# Mutating a nanobody against a bacterial MoaD/ThiS family protein

The target was a bacterial MoaD/ThiS family protein: MATIRIPTPLRPYTNGRSDLTVSGGTIGQVLDNLVQQYPALRAHIFNENGELRPFVNLFIGEDNINDLQGTHTPVKEEDRILLIPSIAGG

The starting nanobody, numbered sequentially along its chain, was: EVQLVESGGGLVQTGDSLRLSCAASGSLSGLGFMAWFRQAPGKQRELVARVKSSGRTYYADFAKVRFTISRDTAKQTVYLQMSSLRPEDTAVYYCAVLVNYDLYWGQGTQVTVSS

The predicted pose of the binder on its target:
Amino acid sequence: MATIRIPTPLRPYTNGRSDLTVSGGTIGQVLDNLVQQYPALRAHIFNENGELRPFVNLFIGEDNINDLQGTHTPVKEEDRILLIPSIAGG
Amino acid sequence: EVQLVESGGGLVQTGDSLRLSCAASGSLSGLGFMAWFRQAPGKQRELVARVKSSGRTYYADFAKVRFTISRDTAKQTVYLQMSSLRPEDTAVYYCAVLVNYDLYWGQGTQVTVSS
């Protein structure tokens, strides 16, 4: 089980929770399980093809998964994941 | 409480250079990476560069050649040196810092590159 920090703009979709414990051995598995539990998050994380949206950032500690193994990046129990959603300009 | 003060933006011409700075202060226990993001009107906010507490740097593809991020740990200040600026670099540039698993944002500094 990993801990994922949900940023304030997305907390309406997680019943106001800022930290969620989600199962998964990789980032991809954690995200799949996350959006299964909270379906309204799906569109904020994945595009219509099920791919990670390009302006969504996921960090394990100080490391962006794009600089690691992407959605295949291994996740350990002590890891803390920060989700930064797409921020649209006006 | 974390406070971020950005400076260095402005109006420049194509080919010019600018140096942005962002000084962090307040409750910085557990300060991790410092980063620059940018957002053009009507566009998504995108990562430009980040520097970890170790000093290791990471750049978006568009920034790898023309931009340099650096960090002064004594001043807790992050810099973005931008060279060979182009009109598509026009955006508000935001400082962001990771403190104890939370991301804090500056107010942004406007960079405008004219042809």
């Amino acid at each position: 089980m990993a801990t994922i920090r949900i940023p304030t703009p997305l907390r309406p979709y997680t019943n106001g929770r800022s930290d969620l414990t989600v199962s998964g051995g990789t980032i991809g598995q954690v995200l799949d399980n996350l959006v299964q539990q909270y379906p309204a998050l799906r569109a904020h994380i994945f595009n219509e093809n099920g791919e990670l949206r390009p302006f969504v950032n996921l960090f394990i500690g100080e490391d962006n998964i794009n600089d690691l193994q992407g959605t295949h990046t291994p996740v350990k129990e002590e890891d803390r994941i920060l989700l930064i959603p797409s921020i649209a300009g006006g | 409480e974390v406070q971020l003060v950005e400076s260095g933006g402005g109006l420049v011409q194509t080919g010019d250079s600018l140096r942005l700075s962002c000084a962090a202060s307040g409750s910085l226990s557990g300060l991790g990476f410092m980063a620059w993001f940018r957002q053009a009107p009507g566009k998504q906010r995108e990562l430009v560069a980040r520097v970890k507490s170790s000093g290791r740097t990471y750049y978006a593809d568009f920034a790898k050649v023309r931009f340099t991020i650096s960090r002064d740990t004594a001043k807790q200040t992050v810099y973005l040196q931008m060279s060979s600026l182009r009109p598509e670099d026009t955006a508000v540039y935001y400082c962001a810092v990771l403190v104890n698993y939370d991301l804090y944002w500056g107010q942004g500094t406007q960079v405008t590159v004219s042809s």

All structures and binding outcomes here were computed, and none was checked by experiment.

## Mutant 1

The binder received p.Gly32Ser, p.Ser53Asn, p.Tyr58Arg and p.Tyr101Glu. Gly32 in CDR1 had grazed target Glu62, which Ser53 in CDR2 hydrogen-bonded through both backbone and side chain. Tyr58 (CDR2) had rested on target Asp67, and Tyr101 (CDR3) on target Arg80.

Predicted binding was sharply reduced, and no reliable pose emerged. The new charges looked complementary to the target, but that was evidently not enough. The starting sequence remained the working design.

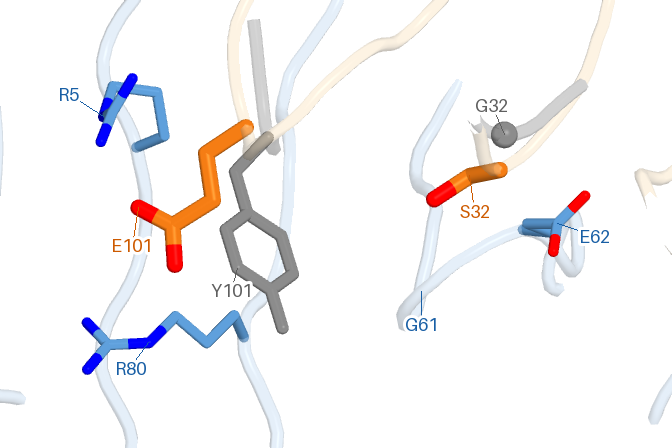
Mutations p.Tyr101Glu and p.Gly32Ser overlaid on the earlier pose, with old side chains gray, new ones orange and target Arg5, Gly61, Glu62 and Arg80 blue. Dashes in these pictures mark polar contacts in a single prediction; the discussion ignores those that don't recur across predictions.

## Mutant 2

Next came p.Phe33Thr and p.Asp102Gln. Phe33 (CDR1) had lain against target Phe59 and Glu62, hydrogen-bonding the latter through its backbone, while Asp102 (CDR3) had formed a salt bridge with target Arg5.

The modelled interface deteriorated. Thr33 added hydrogen bonds to target Glu62 but left Phe59, and Gln102 hydrogen-bonded target Arg5. The pose shifted, rearranging framework bonds to the target's C-terminal tail. Polar contacts may have been a poor substitute for aromatic packing.

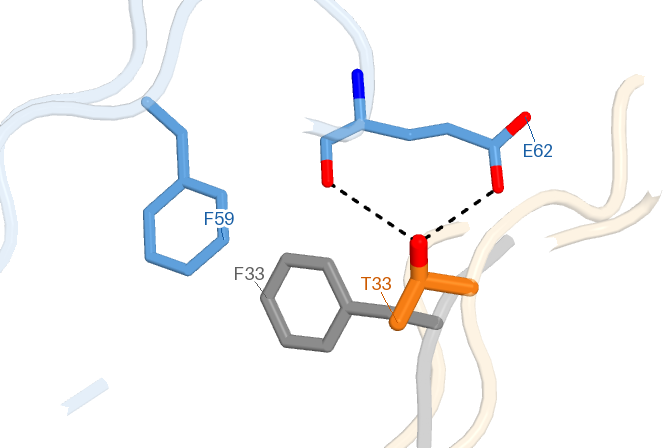
Mutation p.Phe33Thr beside target Phe59 and Glu62.

## Mutant 3

This mutant paired p.Tyr58Phe with p.Asp102Ser, changing the ring against target Asp67 and the salt-bridge partner of target Arg5.

Predicted binding was improved, making this the working design. Phe58 still lay against target Asp67, so the hydroxyl seemed dispensable, and Ser102 held target Arg5 by a hydrogen bond. These contacts did not readily explain the gain.

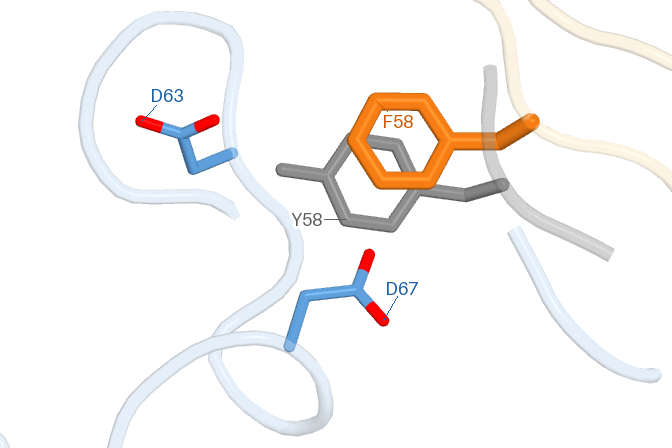
Mutation p.Tyr58Phe near target Asp63 and Asp67.

## Mutant 4

The mutations were p.Lys52Tyr, p.Ser53Asp, p.Tyr101Gly and p.Ser102Pro. Lys52 (CDR2) had touched target Glu62 and formed a salt bridge with Asp63, while Ser53 bonded target Glu62. Tyr101 by then contacted target Thr3, Arg5 and Arg80 and hydrogen-bonded Asp19; Ser102 bonded target Arg5.

The result was a large predicted loss, without a dependable pose. Asp53 may have repelled the target's acidic loop, while glycine and proline stripped CDR3 of its contacting groups.

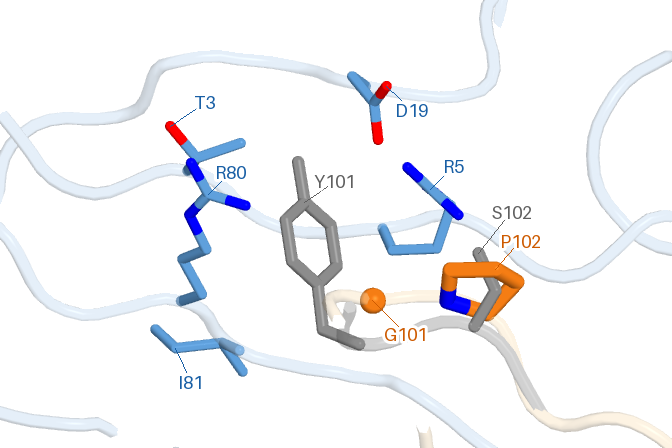
Mutations p.Tyr101Gly and p.Ser102Pro overlaid on the earlier pose, near target Thr3, Arg5, Asp19 and Arg80.

## Mutant 5

Here p.Gly32Pro, p.Ser53His, p.Phe58Arg and p.Ser102Tyr were combined. Gly32 and Ser53 had met target Glu62, Phe58 target Asp67, and Ser102 target Arg5.

The set was expected to hurt badly, and the complex could not be modelled with confidence. Three small residues had grown, possibly crowding the interface or distorting the loops.

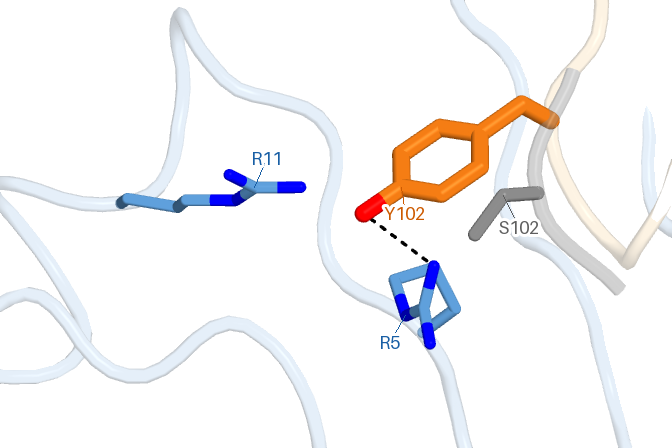
Mutation p.Ser102Tyr near target Arg5 and Arg11.

## Mutant 6

CDR2 received p.Lys52His and p.Thr57Ala. Lys52 had leaned on target Glu62 and paired with Asp63; Thr57 had no lasting target contact.

The modelled interface improved, and both mutations entered the working design. His52 gave up the salt bridge but nestled against both acidic residues and hydrogen-bonded the backbone of target Glu62. Ala57 stayed clear of the target. Binder framework residues Phe37, Glu46 and Leu47 gained contacts with target Gly90, Ala88 and Gly89, respectively. A compact ring may have suited this loop better than flexible lysine, though it was never tested alone.

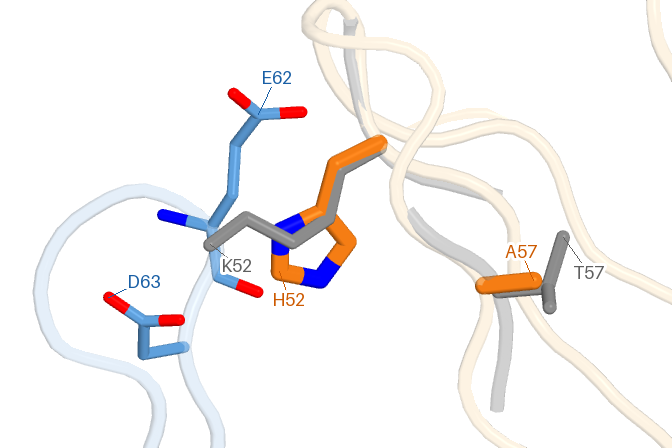
Mutations p.Lys52His and p.Thr57Ala with target Glu62 and Asp63.

## Mutant 7

This mutant carried p.Gly30Ser, p.Ser54Asp, p.Ser102Asp and p.Leu103Ile. Neither Gly30 (CDR1) nor Ser54 (CDR2) had touched the target consistently. In CDR3, Ser102 had bonded target Arg5, and Leu103 had rested on target Ile84.

The combination was predicted to strengthen binding and became the working design. Asp102 lay against target Arg5 and restored the salt bridge, while Ile103 reached both Leu82 and Ile84 on a target strand. Ser30 and Asp54 made no regular contact. Charge pairing and broader hydrophobic packing plausibly contributed.

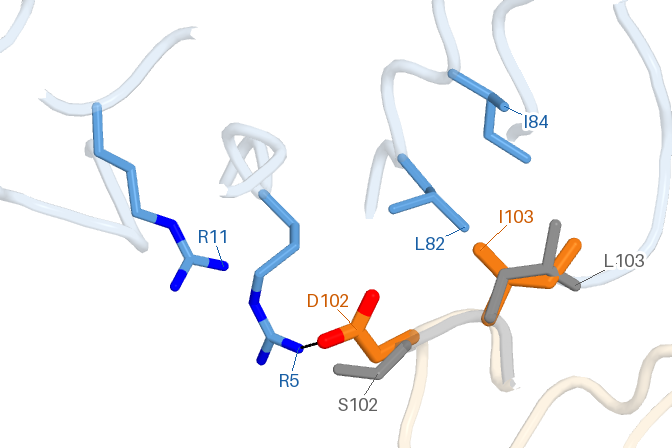
Mutations p.Leu103Ile and p.Ser102Asp with target Arg5, Arg11, Leu82 and Ile84.

## Mutant 8

The mutations were p.Arg50Ser, p.His52Tyr, p.Ser53Tyr and p.Asp102Gln. Arg50 (CDR2) had touched target Phe59 and Gly90, bonded the Gly90 backbone and formed a salt bridge with Asp67. His52 and Ser53 had gripped target Glu62, and Asp102 target Arg5.

Predicted binding fell steeply, leaving no trustworthy pose. Both salt bridges were forfeited, and two tyrosines may have overfilled the space beside target Glu62.

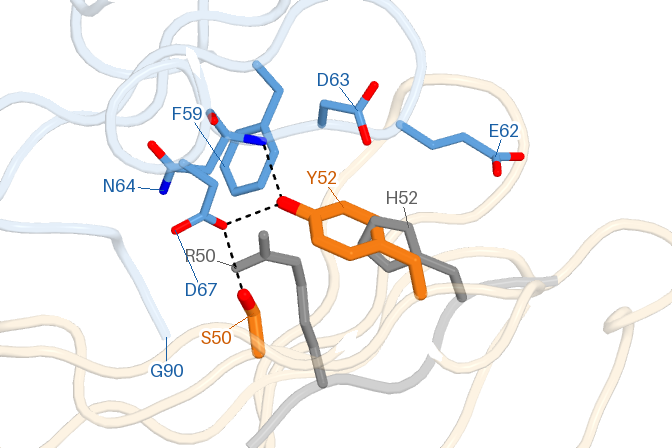
Mutations p.His52Tyr and p.Arg50Ser near target Phe59, Glu62, Asp63, Asp67 and Gly90.

## Mutant 9

Mutations p.Gly32Thr and p.Tyr101Phe altered a glancing contact with target Glu62 and the ring against target Arg80.

Together they were predicted to weaken binding greatly, and the pose became uncertain. So few contacts hardly explained this; perhaps CDR1 needed glycine's flexibility, or the tyrosine hydroxyl mattered.

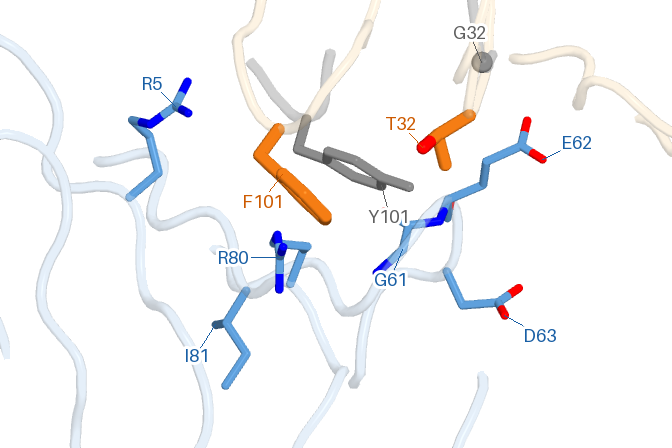
Mutations p.Tyr101Phe and p.Gly32Thr overlaid on the earlier pose, near target Glu62 and Arg80.

## Mutant 10

CDR2 took p.Arg50Leu, p.His52Asn, p.Ser53Ala and p.Phe58Leu. Arg50 and Phe58 had both met target Asp67, while His52 and Ser53 hydrogen-bonded target Glu62.

A heavy predicted loss followed, with no convincing pose. Leu50 could not form a salt bridge and Ala53 lacked a hydroxyl, which probably loosened the hold on the acidic patch.

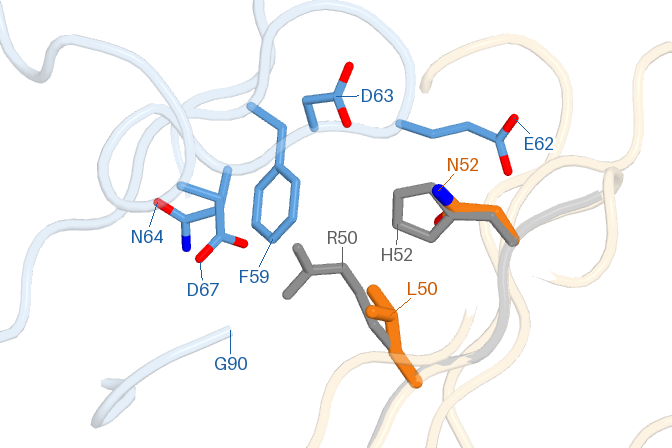
Mutations p.Arg50Leu and p.His52Asn overlaid on the earlier pose, near target Phe59, Glu62, Asp63 and Asp67.

## Mutant 11

This mutant combined p.Phe33Tyr, p.Ser53Thr, p.Phe58Ser and p.Asp102Asn. Phe33 had covered target Phe59 and Glu62, Ser53 had bonded target Glu62, and Phe58 and Asp102 had met target Asp67 and Arg5, respectively.

Predicted binding was greatly reduced, and no clear pose formed. Added bulk near target Glu62, the missing ring or the lost charge could each have contributed.

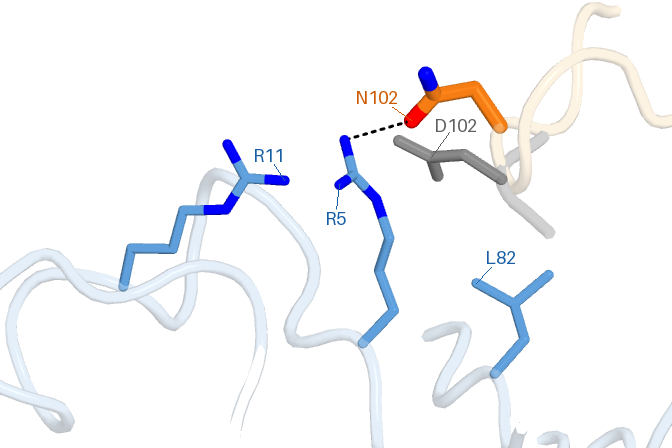
Mutation p.Asp102Asn near target Arg5, Arg11 and Leu82.

## Mutant 12

Mutations p.Ser53Asn and p.Asp102Glu lengthened the binder's partners for target Glu62 and Arg5.

The modelled interface deteriorated markedly. Glu102 kept the salt bridge, but Asn53 lost contact with the target, and binder Phe33 and His52 lost their hydrogen bonds to target Glu62. This suggested that serine supported a whole network, although the two mutations were not separated.

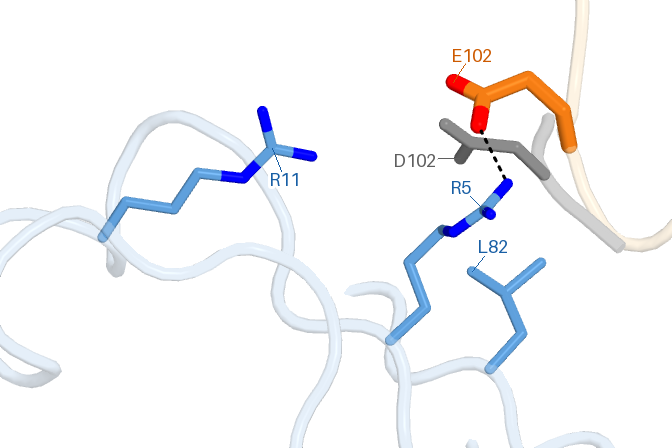
Mutation p.Asp102Glu near target Arg5, Arg11 and Leu82.

## Mutant 13

The pair p.Gly32Asp and p.Asn100Arg replaced residues that had only brushed the target, Gly32 at Glu62 and Asn100 (CDR3) at Arg5.

The pair was expected to hurt considerably and gave no reliable pose. Each new charge sat near a like charge on the target, so repulsion was plausible, as was the loss of glycine's flexibility.

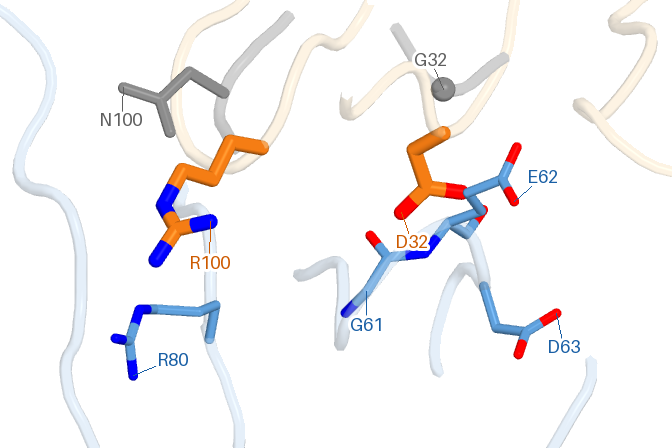
Mutations p.Asn100Arg and p.Gly32Asp overlaid on the earlier pose, near target Glu62, Asp63 and Arg80.

## Mutant 14

Here the mutations were p.Arg50Phe and p.Leu98Phe. Arg50 had linked target Phe59, Asp67 and Gly90, while Leu98 (CDR3) had rested on target Glu62.

The predicted loss was severe, with the pose left unresolved. Phe50 could not reproduce arginine's polar bonds, and Phe98 may have crowded target Glu62.

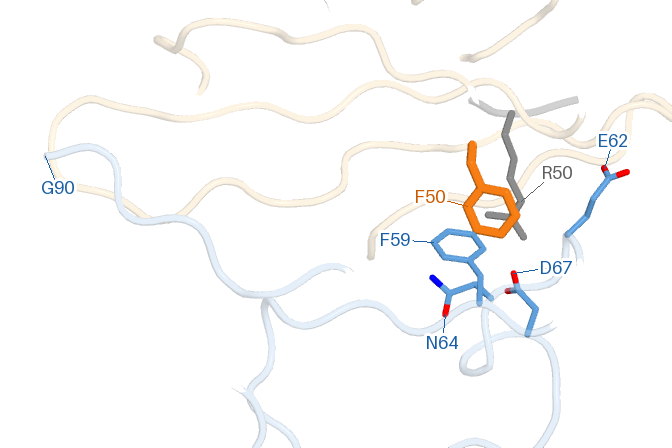
Mutation p.Arg50Phe near target Phe59, Asp67 and Gly90.

## Mutant 15

The binder received p.His52Tyr, p.Ala57Thr, p.Tyr101His and p.Asp102Lys. His52 had touched target Glu62 and Asp63, Tyr101 target Arg80, and Asp102 target Arg5; Ala57 had no regular partner.

Predicted binding dropped sharply, and no credible pose was found. Lys102 may have repelled target Arg5, and Tyr52 may have been too large.

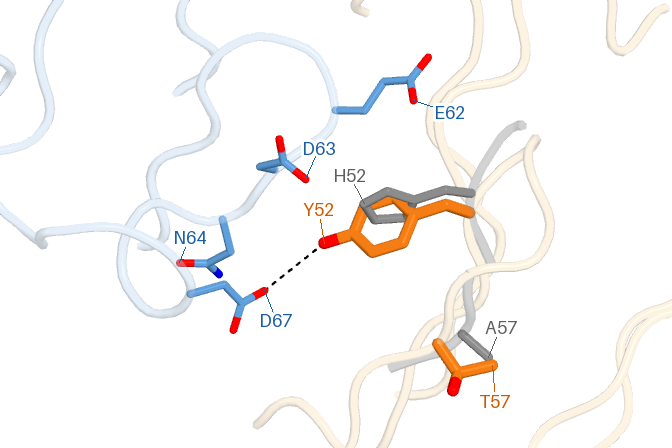
Mutations p.His52Tyr and p.Ala57Thr near target Glu62, Asp63, Asn64 and Asp67.

## Mutant 16

This mutant joined p.Gly32Asp, p.Arg50Ala, p.Phe58Trp and p.Tyr101Leu. Gly32 had skimmed target Glu62, Arg50 and Phe58 had engaged target Asp67, and Tyr101 had lain on target Arg80.

The set was predicted to weaken binding drastically, and the pose was indeterminate. Removing a positive charge and adding a negative one probably suited the acidic patch poorly.

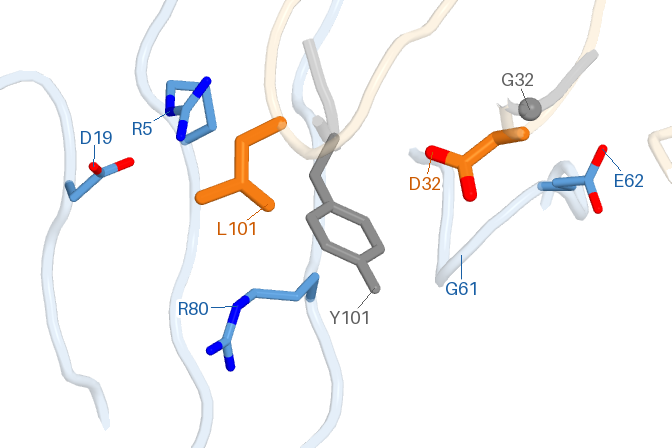
Mutations p.Tyr101Leu and p.Gly32Asp overlaid on the earlier pose, near target Glu62 and Arg80.

## Mutant 17

Mutations p.Phe33Met and p.Tyr101Phe changed the ring against target Phe59 and Glu62 and the ring against target Arg80.

The modelled interface deteriorated substantially. Phe101 still touched target Arg80, and Met33 kept target Phe59 and the backbone bond to Glu62. However, neither Met33 nor binder Leu98 packed against target Glu62 any longer. Phenylalanine at 33 may have organized that site, though p.Tyr101Phe had also appeared in mutant 9's predicted loss.

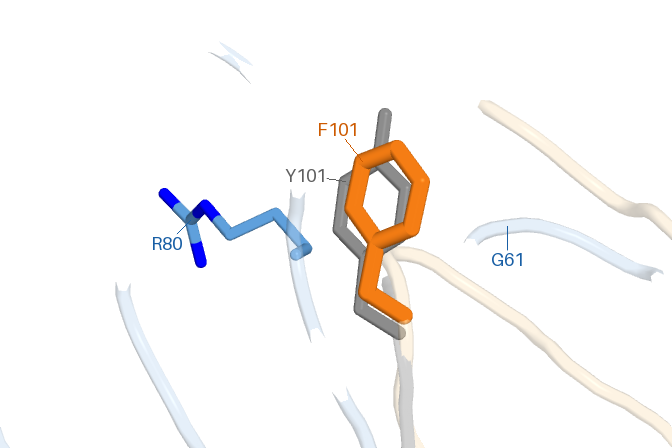
Mutation p.Tyr101Phe near target Gly61 and Arg80.

## What the predictions favor

Mutant 7 was the best design overall, with a confidently modelled interface and a large predicted gain over the start. It carried p.Gly30Ser, p.Lys52His, p.Ser54Asp, p.Thr57Ala, p.Tyr58Phe and p.Leu103Ile.

Its sequence was: EVQLVESGGGLVQTGDSLRLSCAASGSLSSLGFMAWFRQAPGKQRELVARVHSDGRAFYADFAKVRFTISRDTAKQTVYLQMSSLRPEDTAVYYCAVLVNYDIYWGQGTQVTVSS

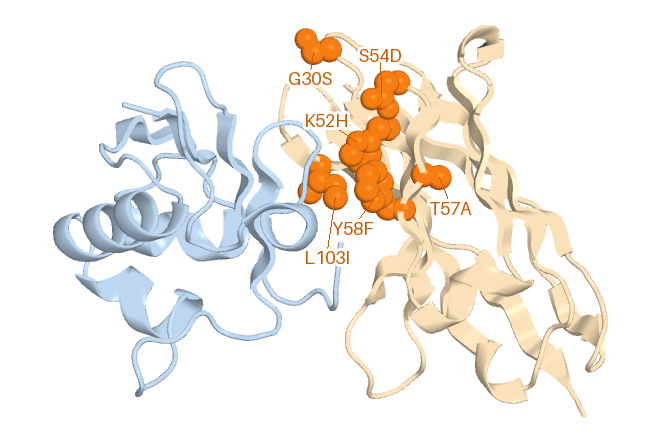
The final complex, with the target pale blue, the binder pale orange and side chains differing from the start as orange spheres.

Around target Glu62, the predictions favored small, hydrogen-bonding Ser53, compact His52, aromatic Phe33 and aliphatic Leu98 on the binder. Target Asp67 suited positively charged Arg50, with Phe58 alongside. In CDR3, they favored Tyr101 against target Arg80, a short polar residue at 102 (aspartate or serine) for target Arg5, and hydrophobic Ile103 over target Leu82 and Ile84. Binder framework residues Phe37, Arg45, Glu46, Leu47 and Trp105 held the target's tail, Ile87 to Gly90, through packing and backbone hydrogen bonds.

The predictions argued against replacing binder Gly32, Phe33, Arg50, Ser53 or Tyr101, putting tyrosine at 52, or placing like charges face to face. Because mutations always came in groups, these preferences remained inferences.